User: The target is a putative bacterial transcriptional regulator of the MerR family: MKIGELSKRTGVSVRMLRYYETEGLLQPRRTASGYRDYDAAEIRTVERIKLLGSGGMTLATIREFLPCVRGEGPVFEPCDELRTVLHEQIRLADQKAEKLAQSRRILRNFLREIEPP

The starting minibinder is: SKAIALLELAIFILRTAPEEIEAAKELIRRAVVRFDDDDLGGDEDAEKEREFMKQAAENELESEEPKIVLSFAELLLDYAKDAVAKQARHHHQ

Predicted structure:
């Protein structure tokens, strides 16, 4: 499929898809006439990149673990390094969540004080 | 557009004085804030791309490598220029 269809299927803009290629996260095949050609594997890869990015990972970090992210090769491919990075990313996310929860508690307490009985 | 001006200055800093990466990051953050205020893009697809760009900026600006921040700033500039051009066409239809 062409980049426009990949964009529609994944909800990721053509601009971002080109940026993923520039950063080494996508390596589409080329047709004999030179056009980029994407298949179902690229859909899964883009969806996983998008998911990991929404979880706070940088593209550089995602690129380091791309074989595990794409699901290519053996499923048991050594992802111990990815497991370690994911644990740290979860820890950082938990810290951010606690700060947001504290902010919500403060604002709700404030709102309760000014609302009529 | 003020967002474009901020991004152009950030790119200039990253190319000429990469040790000033934190100053460039601050300019990029200011530009991203203006994406909402300038109402760049009026349709559903444009709004989705704006939100992707904002999330990506949050992630990528954590980098300490000036080349990574520069590459991302260039992406944001391309986005901002495109969004402004689309907005201008809507006003002249």
């Amino acid at each position: 499929m062409k980049i426009g269809e990949l964009s529609k299927r994944t909800g990721v803009s053509v601009r971002m898809l080109r940026y993923y290629e520039t950063e080494g996260l996508l390596q589409p095949r080329r047709t004999a006439s030179g056009y980029r050609d994407y298949d179902a594997a690229e859909i899964r890869t883009v969806e996983r990149i998008k998911l990991l990015g929404s979880g706070g990972m940088t593209l550089a970090t995602i690129r380091e673990f791309l074989p595990c992210v794409r699901g290519e090769g053996p499923v048991f491919e050594p992802c111990d390094e990815l497991r370690t990075v994911l644990h740290e990313q979860i820890r950082l996310a938990d810290q951010k969540a606690e700060k947001l929860a504290q902010s919500r508690r403060i604002l709700r307490n404030f709102l309760r004080e000014i609302e009529p009985p | 557009s003020k967002a474009i001006a901020l991004l152009e200055l950030a790119i200039f800093i990253l190319r000429t004085a990469p040790e000033e990466i934190e100053a460039a990051k601050e300019l990029i953050r200011r530009a991203v804030v203006r994406f909402d205020d300038d109402d760049l893009g009026g349709d559903e697809d444009a709004e989705k791309e704006r939100e992707f760009m904002k999330q990506a900026a949050e992630n990528e600006l954590e980098s300490e490598e000036p080349k990574i921040v520069l590459s991302f700033a260039e992406l944001l500039l391309d986005y901002a220029k495109d969004a402004v051009a689309k907005q201008a066409r809507h006003h002249h239809q």

All structures and outcomes here come from computational prediction of the interface, not from measurement.

What does the change Y79Q do to the binder?

Model: Binder Tyr79, on helix 4, rests against target Arg15. The predicted effect of replacing it is negative. No reliable binding position emerges, so the glutamine's contacts are unknown, but it may cover the arginine less well than tyrosine does. The starting sequence remains the template, the best design so far, on which each change is made.

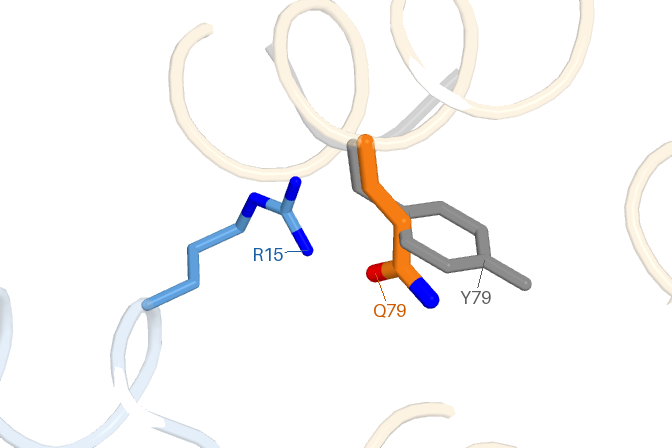
Y79Q is overlaid on the template's pose beside target Arg15, with the old side chain gray, the new one orange and target residues blue. Here and below, any dashes link polar atoms that lie close in one sampled model; the discussion ignores those that don't recur across predictions.

User: What about M53F with D82M?

Model: Binder Met53, on helix 3, touches target Arg15, and Asp82, on helix 4, forms a salt bridge with it. This design underperforms in silico and cannot be placed with confidence. Lost charge pairing or the added ring could be responsible.

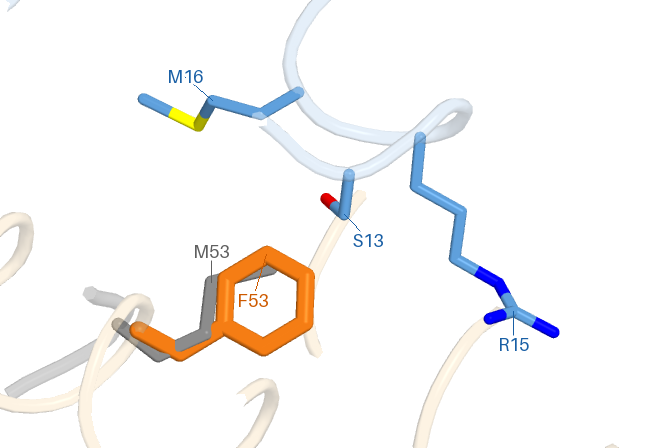
M53F is shown with target Ser13, Arg15 and Met16.

User: And D82W alone?

Model: This also removes binder Asp82's salt bridge to target Arg15. Predicted affinity decreases, and the binding geometry is uncertain. A bulky, neutral ring probably cannot stand in for a small acid.

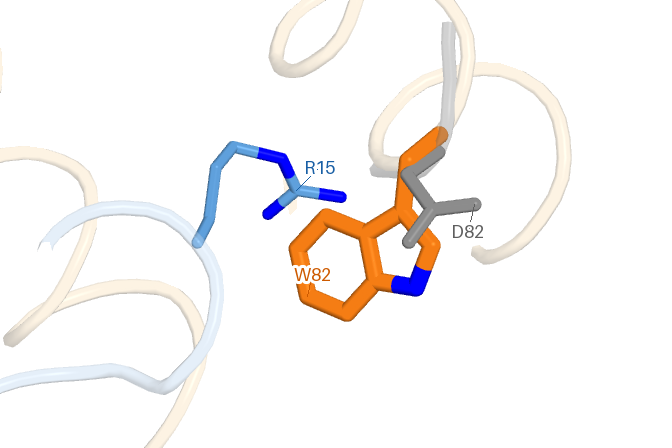
D82W is shown beside target Arg15.

User: How do E60F and S71Y fare together?

Model: Binder Glu60, on helix 3, lies against target Thr58 and Leu59 and hydrogen bonds to the latter's backbone. Binder Ser71, on helix 4, hydrogen bonds to target Glu23. The pair is predicted to be harmful, with no dependable pose. Rings may fit these polar sites poorly, though neither change can be blamed individually.

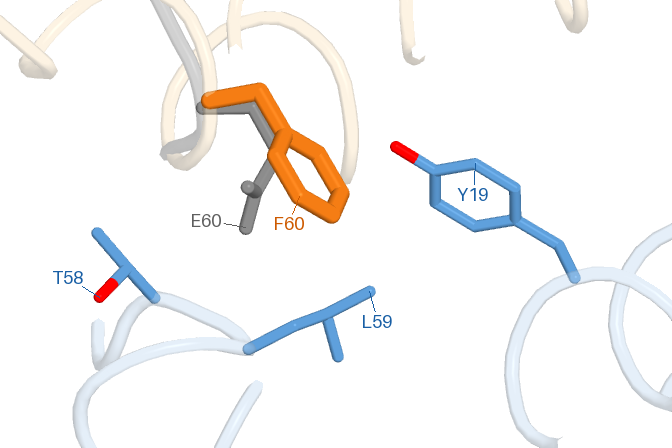
E60F is overlaid on the template's pose near target Tyr19, Thr58 and Leu59.

User: What happens with N59Y?

Model: Binder Asn59, on helix 3, hydrogen bonds to the backbone of target Gly53 and Met57 and nestles against Gly56 and Met57. The design is expected to be a weaker binder. Its contacts are unresolved, but tyrosine likely cannot reproduce the compact amide's backbone bonds.

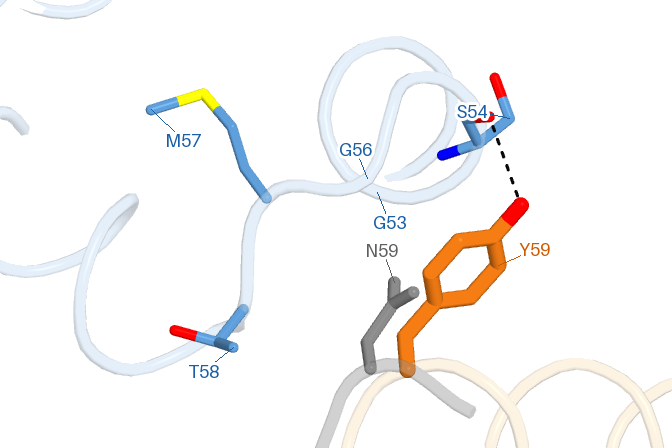
N59Y is shown with target Gly53, Ser54, Gly56, Met57 and Thr58.

User: What about F52Q?

Model: Binder Phe52, on helix 3, leans on target Val12 and Lys50. Predicted affinity increases. Gln52 still touches Val12 and hydrogen bonds to target Ser13 and the backbone of Gly11 and Ser13. A slimmer, flexible side chain seems to suit this target loop better than a ring. F52Q joins the template.

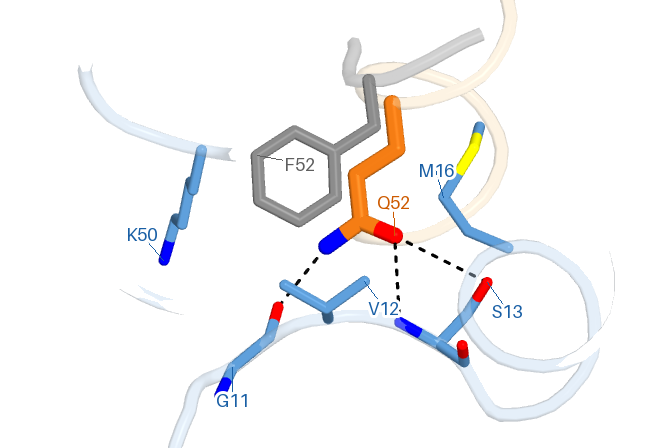
F52Q is shown with target Gly11, Val12, Ser13, Met16 and Lys50.

User: And L75N?

Model: Binder Leu75, on helix 4, sits against target Arg15, Met16 and Tyr19. The predicted effect is strongly negative, and no trustworthy pose results. In this template, a smaller polar residue probably gives up important nonpolar packing.

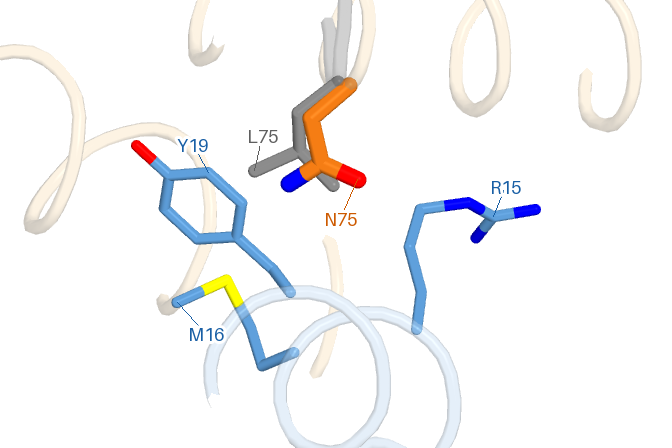
L75N is shown among target Arg15, Met16 and Tyr19.

User: What do S71A and Y79F do?

Model: Each removes a binder hydroxyl, from Ser71, which bonds to target Glu23, and from Tyr79, which touches target Arg15. The design underperforms badly in silico, leaving its placement unclear. Either hydroxyl, or both, may matter.

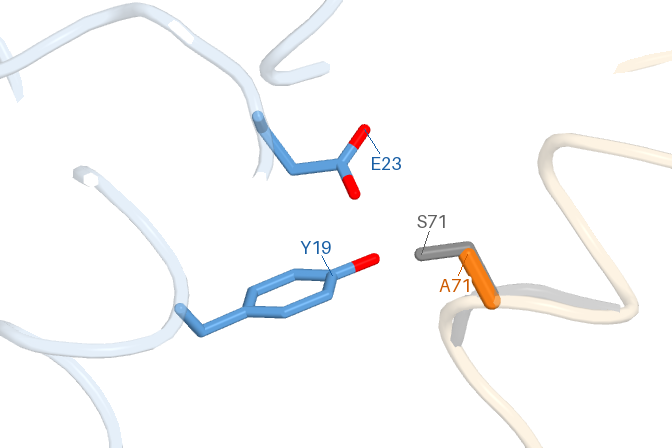
S71A is overlaid on the template's pose near target Tyr19 and Glu23.

User: How about E62Q?

Model: Binder Glu62, on helix 3, only grazes target Lys96. The change is predicted to be harmless, with no clear gain. Gln62 hydrogen bonds to the backbone of target Gly56, which apparently adds little here. The template keeps Glu62.

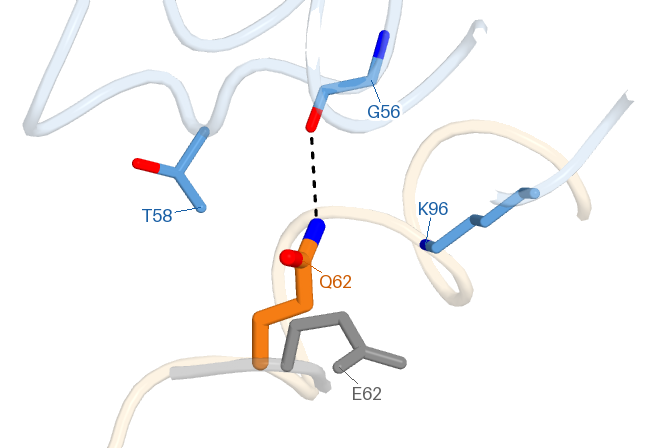
E62Q is shown with target Gly56, Thr58 and Lys96.

User: What does Y79D do?

Model: It replaces the binder ring lying against target Arg15 with an acid. Predicted affinity decreases sharply, and the new contacts cannot be assigned. Although aspartate complements arginine's charge, it probably lacks the reach and broad surface of tyrosine.

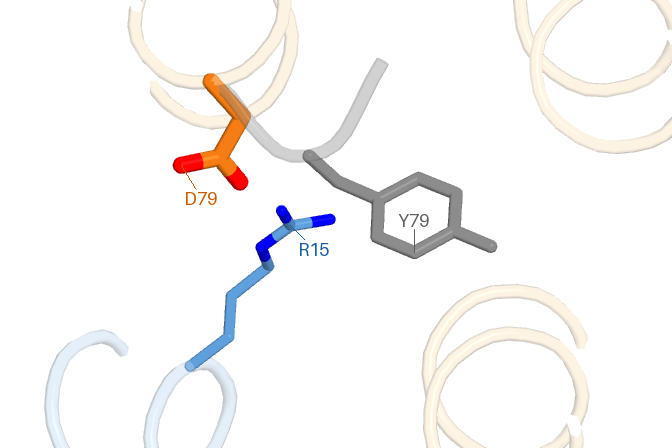
Y79D is shown beside target Arg15.

User: And L75R with D82E?

Model: Binder Leu75 contacts target Arg15, Met16 and Tyr19, while binder Asp82 pairs with that same arginine. This design is expected to be a much weaker binder and has no reliable pose. A positive charge could repel Arg15, or the longer acid could misalign the salt bridge, but the two effects cannot be separated.

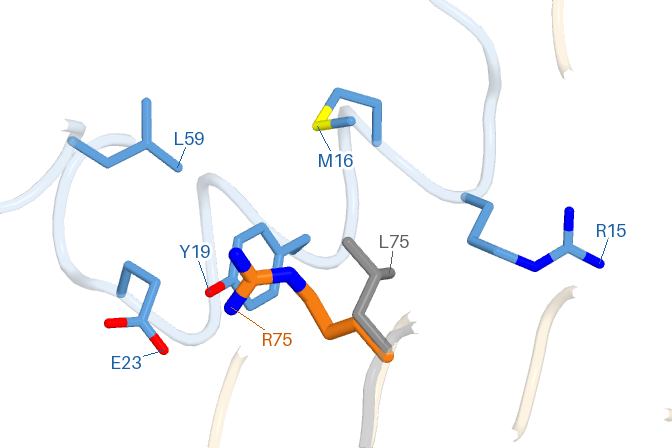
L75R is overlaid on the template's pose with target Arg15, Met16, Tyr19, Glu23 and Leu59.

User: What about F72L?

Model: Binder Phe72, on helix 4, presses against target Tyr19 and makes a backbone hydrogen bond to it. The change is predicted to be helpful. Leu72 hardly reaches Tyr19, while binder Asp78 gains packing against target Arg15 and binder Met53 loses contact with target Met16. These contacts do not clearly explain the gain, though a smaller residue may let the helix settle differently. F72L is carried forward.

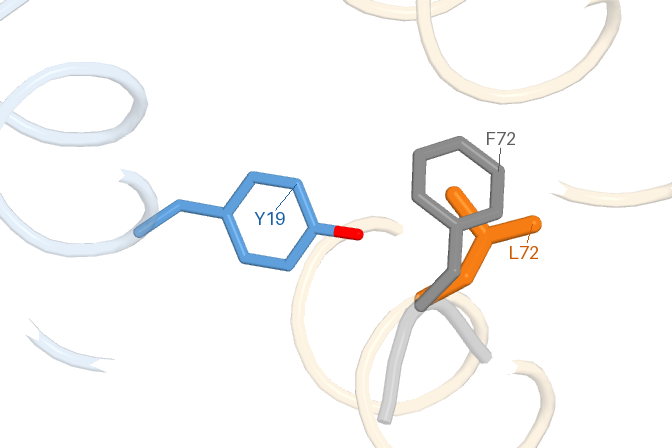
F72L is shown beside target Tyr19.

User: How does V33A fare?

Model: Binder Val33, on helix 2, has no consistent contact with the target. Predicted affinity is essentially unchanged. Ala33 has none either, which likely explains the result, although binder Asp78 loses its packing against target Arg15. The template keeps Val33.

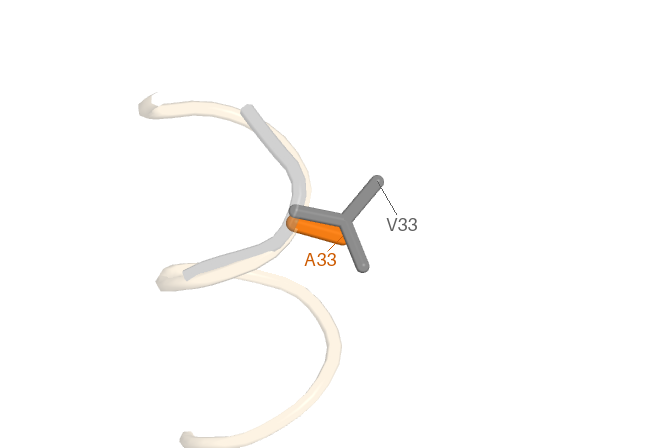
V33A is shown with no target residue near enough to draw.

User: And L75W?

Model: In the current template, binder Leu75 touches target Arg15 and Tyr19. Tryptophan is predicted to be very harmful, and the complex becomes uncertain. Its ring is probably too large for the space.

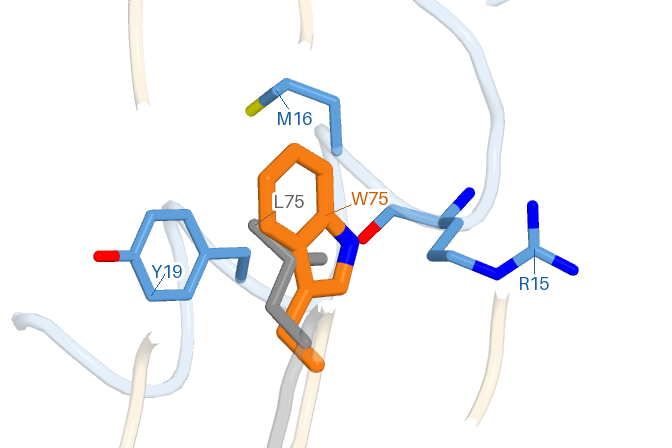
L75W is overlaid on the template's pose among target Arg15, Met16 and Tyr19.

User: What happens with Q52M?

Model: Binder Gln52 hydrogen bonds to target Gly11 and Ser13. The predicted effect is neutral. Met52 instead lies against target Val12 and Met16, suggesting that packing can replace those bonds and that the advantage over phenylalanine comes from shape or flexibility. Gln52 stays in the template.

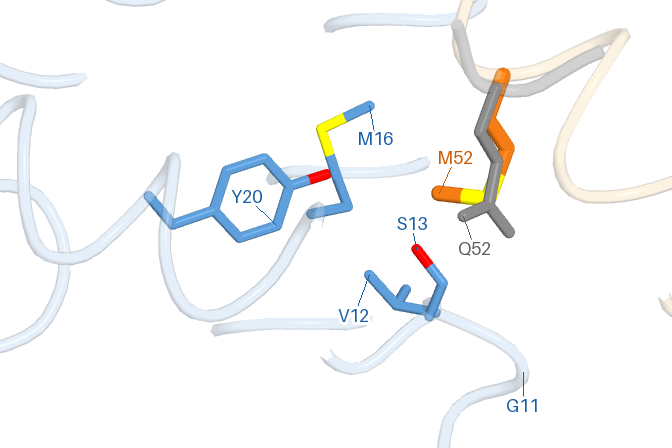
Q52M is shown with target Gly11, Val12, Ser13, Met16 and Tyr20.

User: What about L9Q with E62Q?

Model: Binder Leu9, on helix 1, makes no lasting target contact, and Glu62 only brushes target Lys96. This design outperforms the template in silico. Gln9 stays off the interface, while Gln62 bonds to the backbone of target Gly56 and touches Thr58. E62Q alone is neutral on an earlier template and L9Q is never tried alone, so neither can take sole credit. Both enter the template.

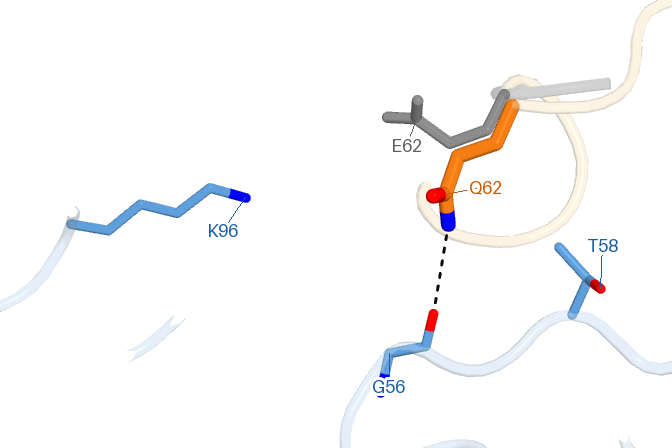
E62Q is shown near target Gly56, Thr58 and Lys96.

User: And S71R with L75N?

Model: Binder Ser71 hydrogen bonds to target Glu23, and Leu75 rests on target Arg15 and Tyr19. The pair is predicted to be harmless, about level with the template, which stays unchanged. Arg71 lies against Glu23 and forms a salt bridge with it, while Asn75 retains leucine's partners. The bridge may offset the cost seen earlier for L75N, but the intervening template changes could also explain the tolerance.

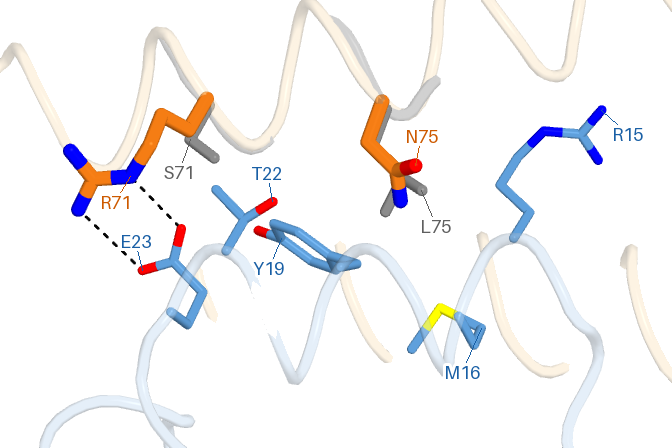
L75N and S71R are shown with target Arg15, Met16, Tyr19, Thr22 and Glu23.

User: Which design is best overall?

Model: The template carrying L9Q, F52Q, E62Q and F72L is expected to be a much stronger binder than the start, and its interface is predicted with confidence: SKAIALLEQAIFILRTAPEEIEAAKELIRRAVVRFDDDDLGGDEDAEKEREQMKQAAENELQSEEPKIVLSLAELLLDYAKDAVAKQARHHHQ

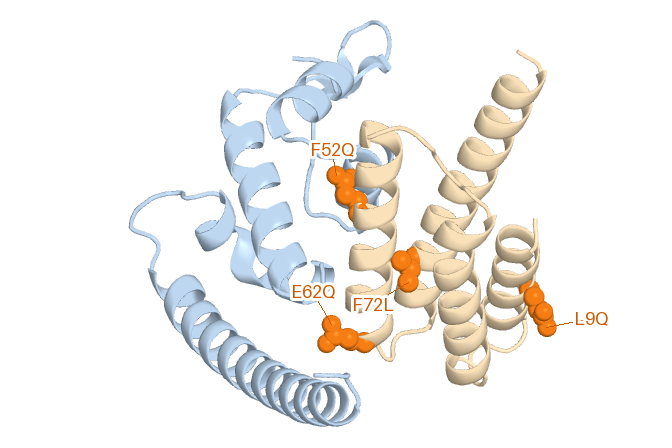
The whole complex shows the target in pale blue and the binder in pale orange, with side chains that differ from the start as orange spheres.

User: What does this target want from a binder?

Model: The predictions favor an interface on binder helices 3 and 4 that surrounds target Arg15. Binder Glu49, Asp78 and Asp82 supply salt bridges, while Met53, Leu75 and Tyr79 supply packing, with Leu75 also reaching target Tyr19.

Along the target's loops, they favor side chains that bond to backbone: binder Gln52 at target Gly11 and Ser13, and binder Asn59, Glu60 and Gln62 along the stretch from target Gly53 to Leu59. The gain with Gln62 appears only alongside Gln9, and methionine serves about as well as glutamine at 52. Binder position 71 suits a polar partner for target Glu23, and 72 does better with leucine than phenylalanine.

The predictions disfavor replacing binder Tyr79 or putting aromatic rings at 52, 59, 75 or 82. Rings at 53, 60 and 71 are suspect too, though seen only in paired changes. Leucine is the safest choice at 75, where asparagine is tolerated only in a later design that also carries Arg71.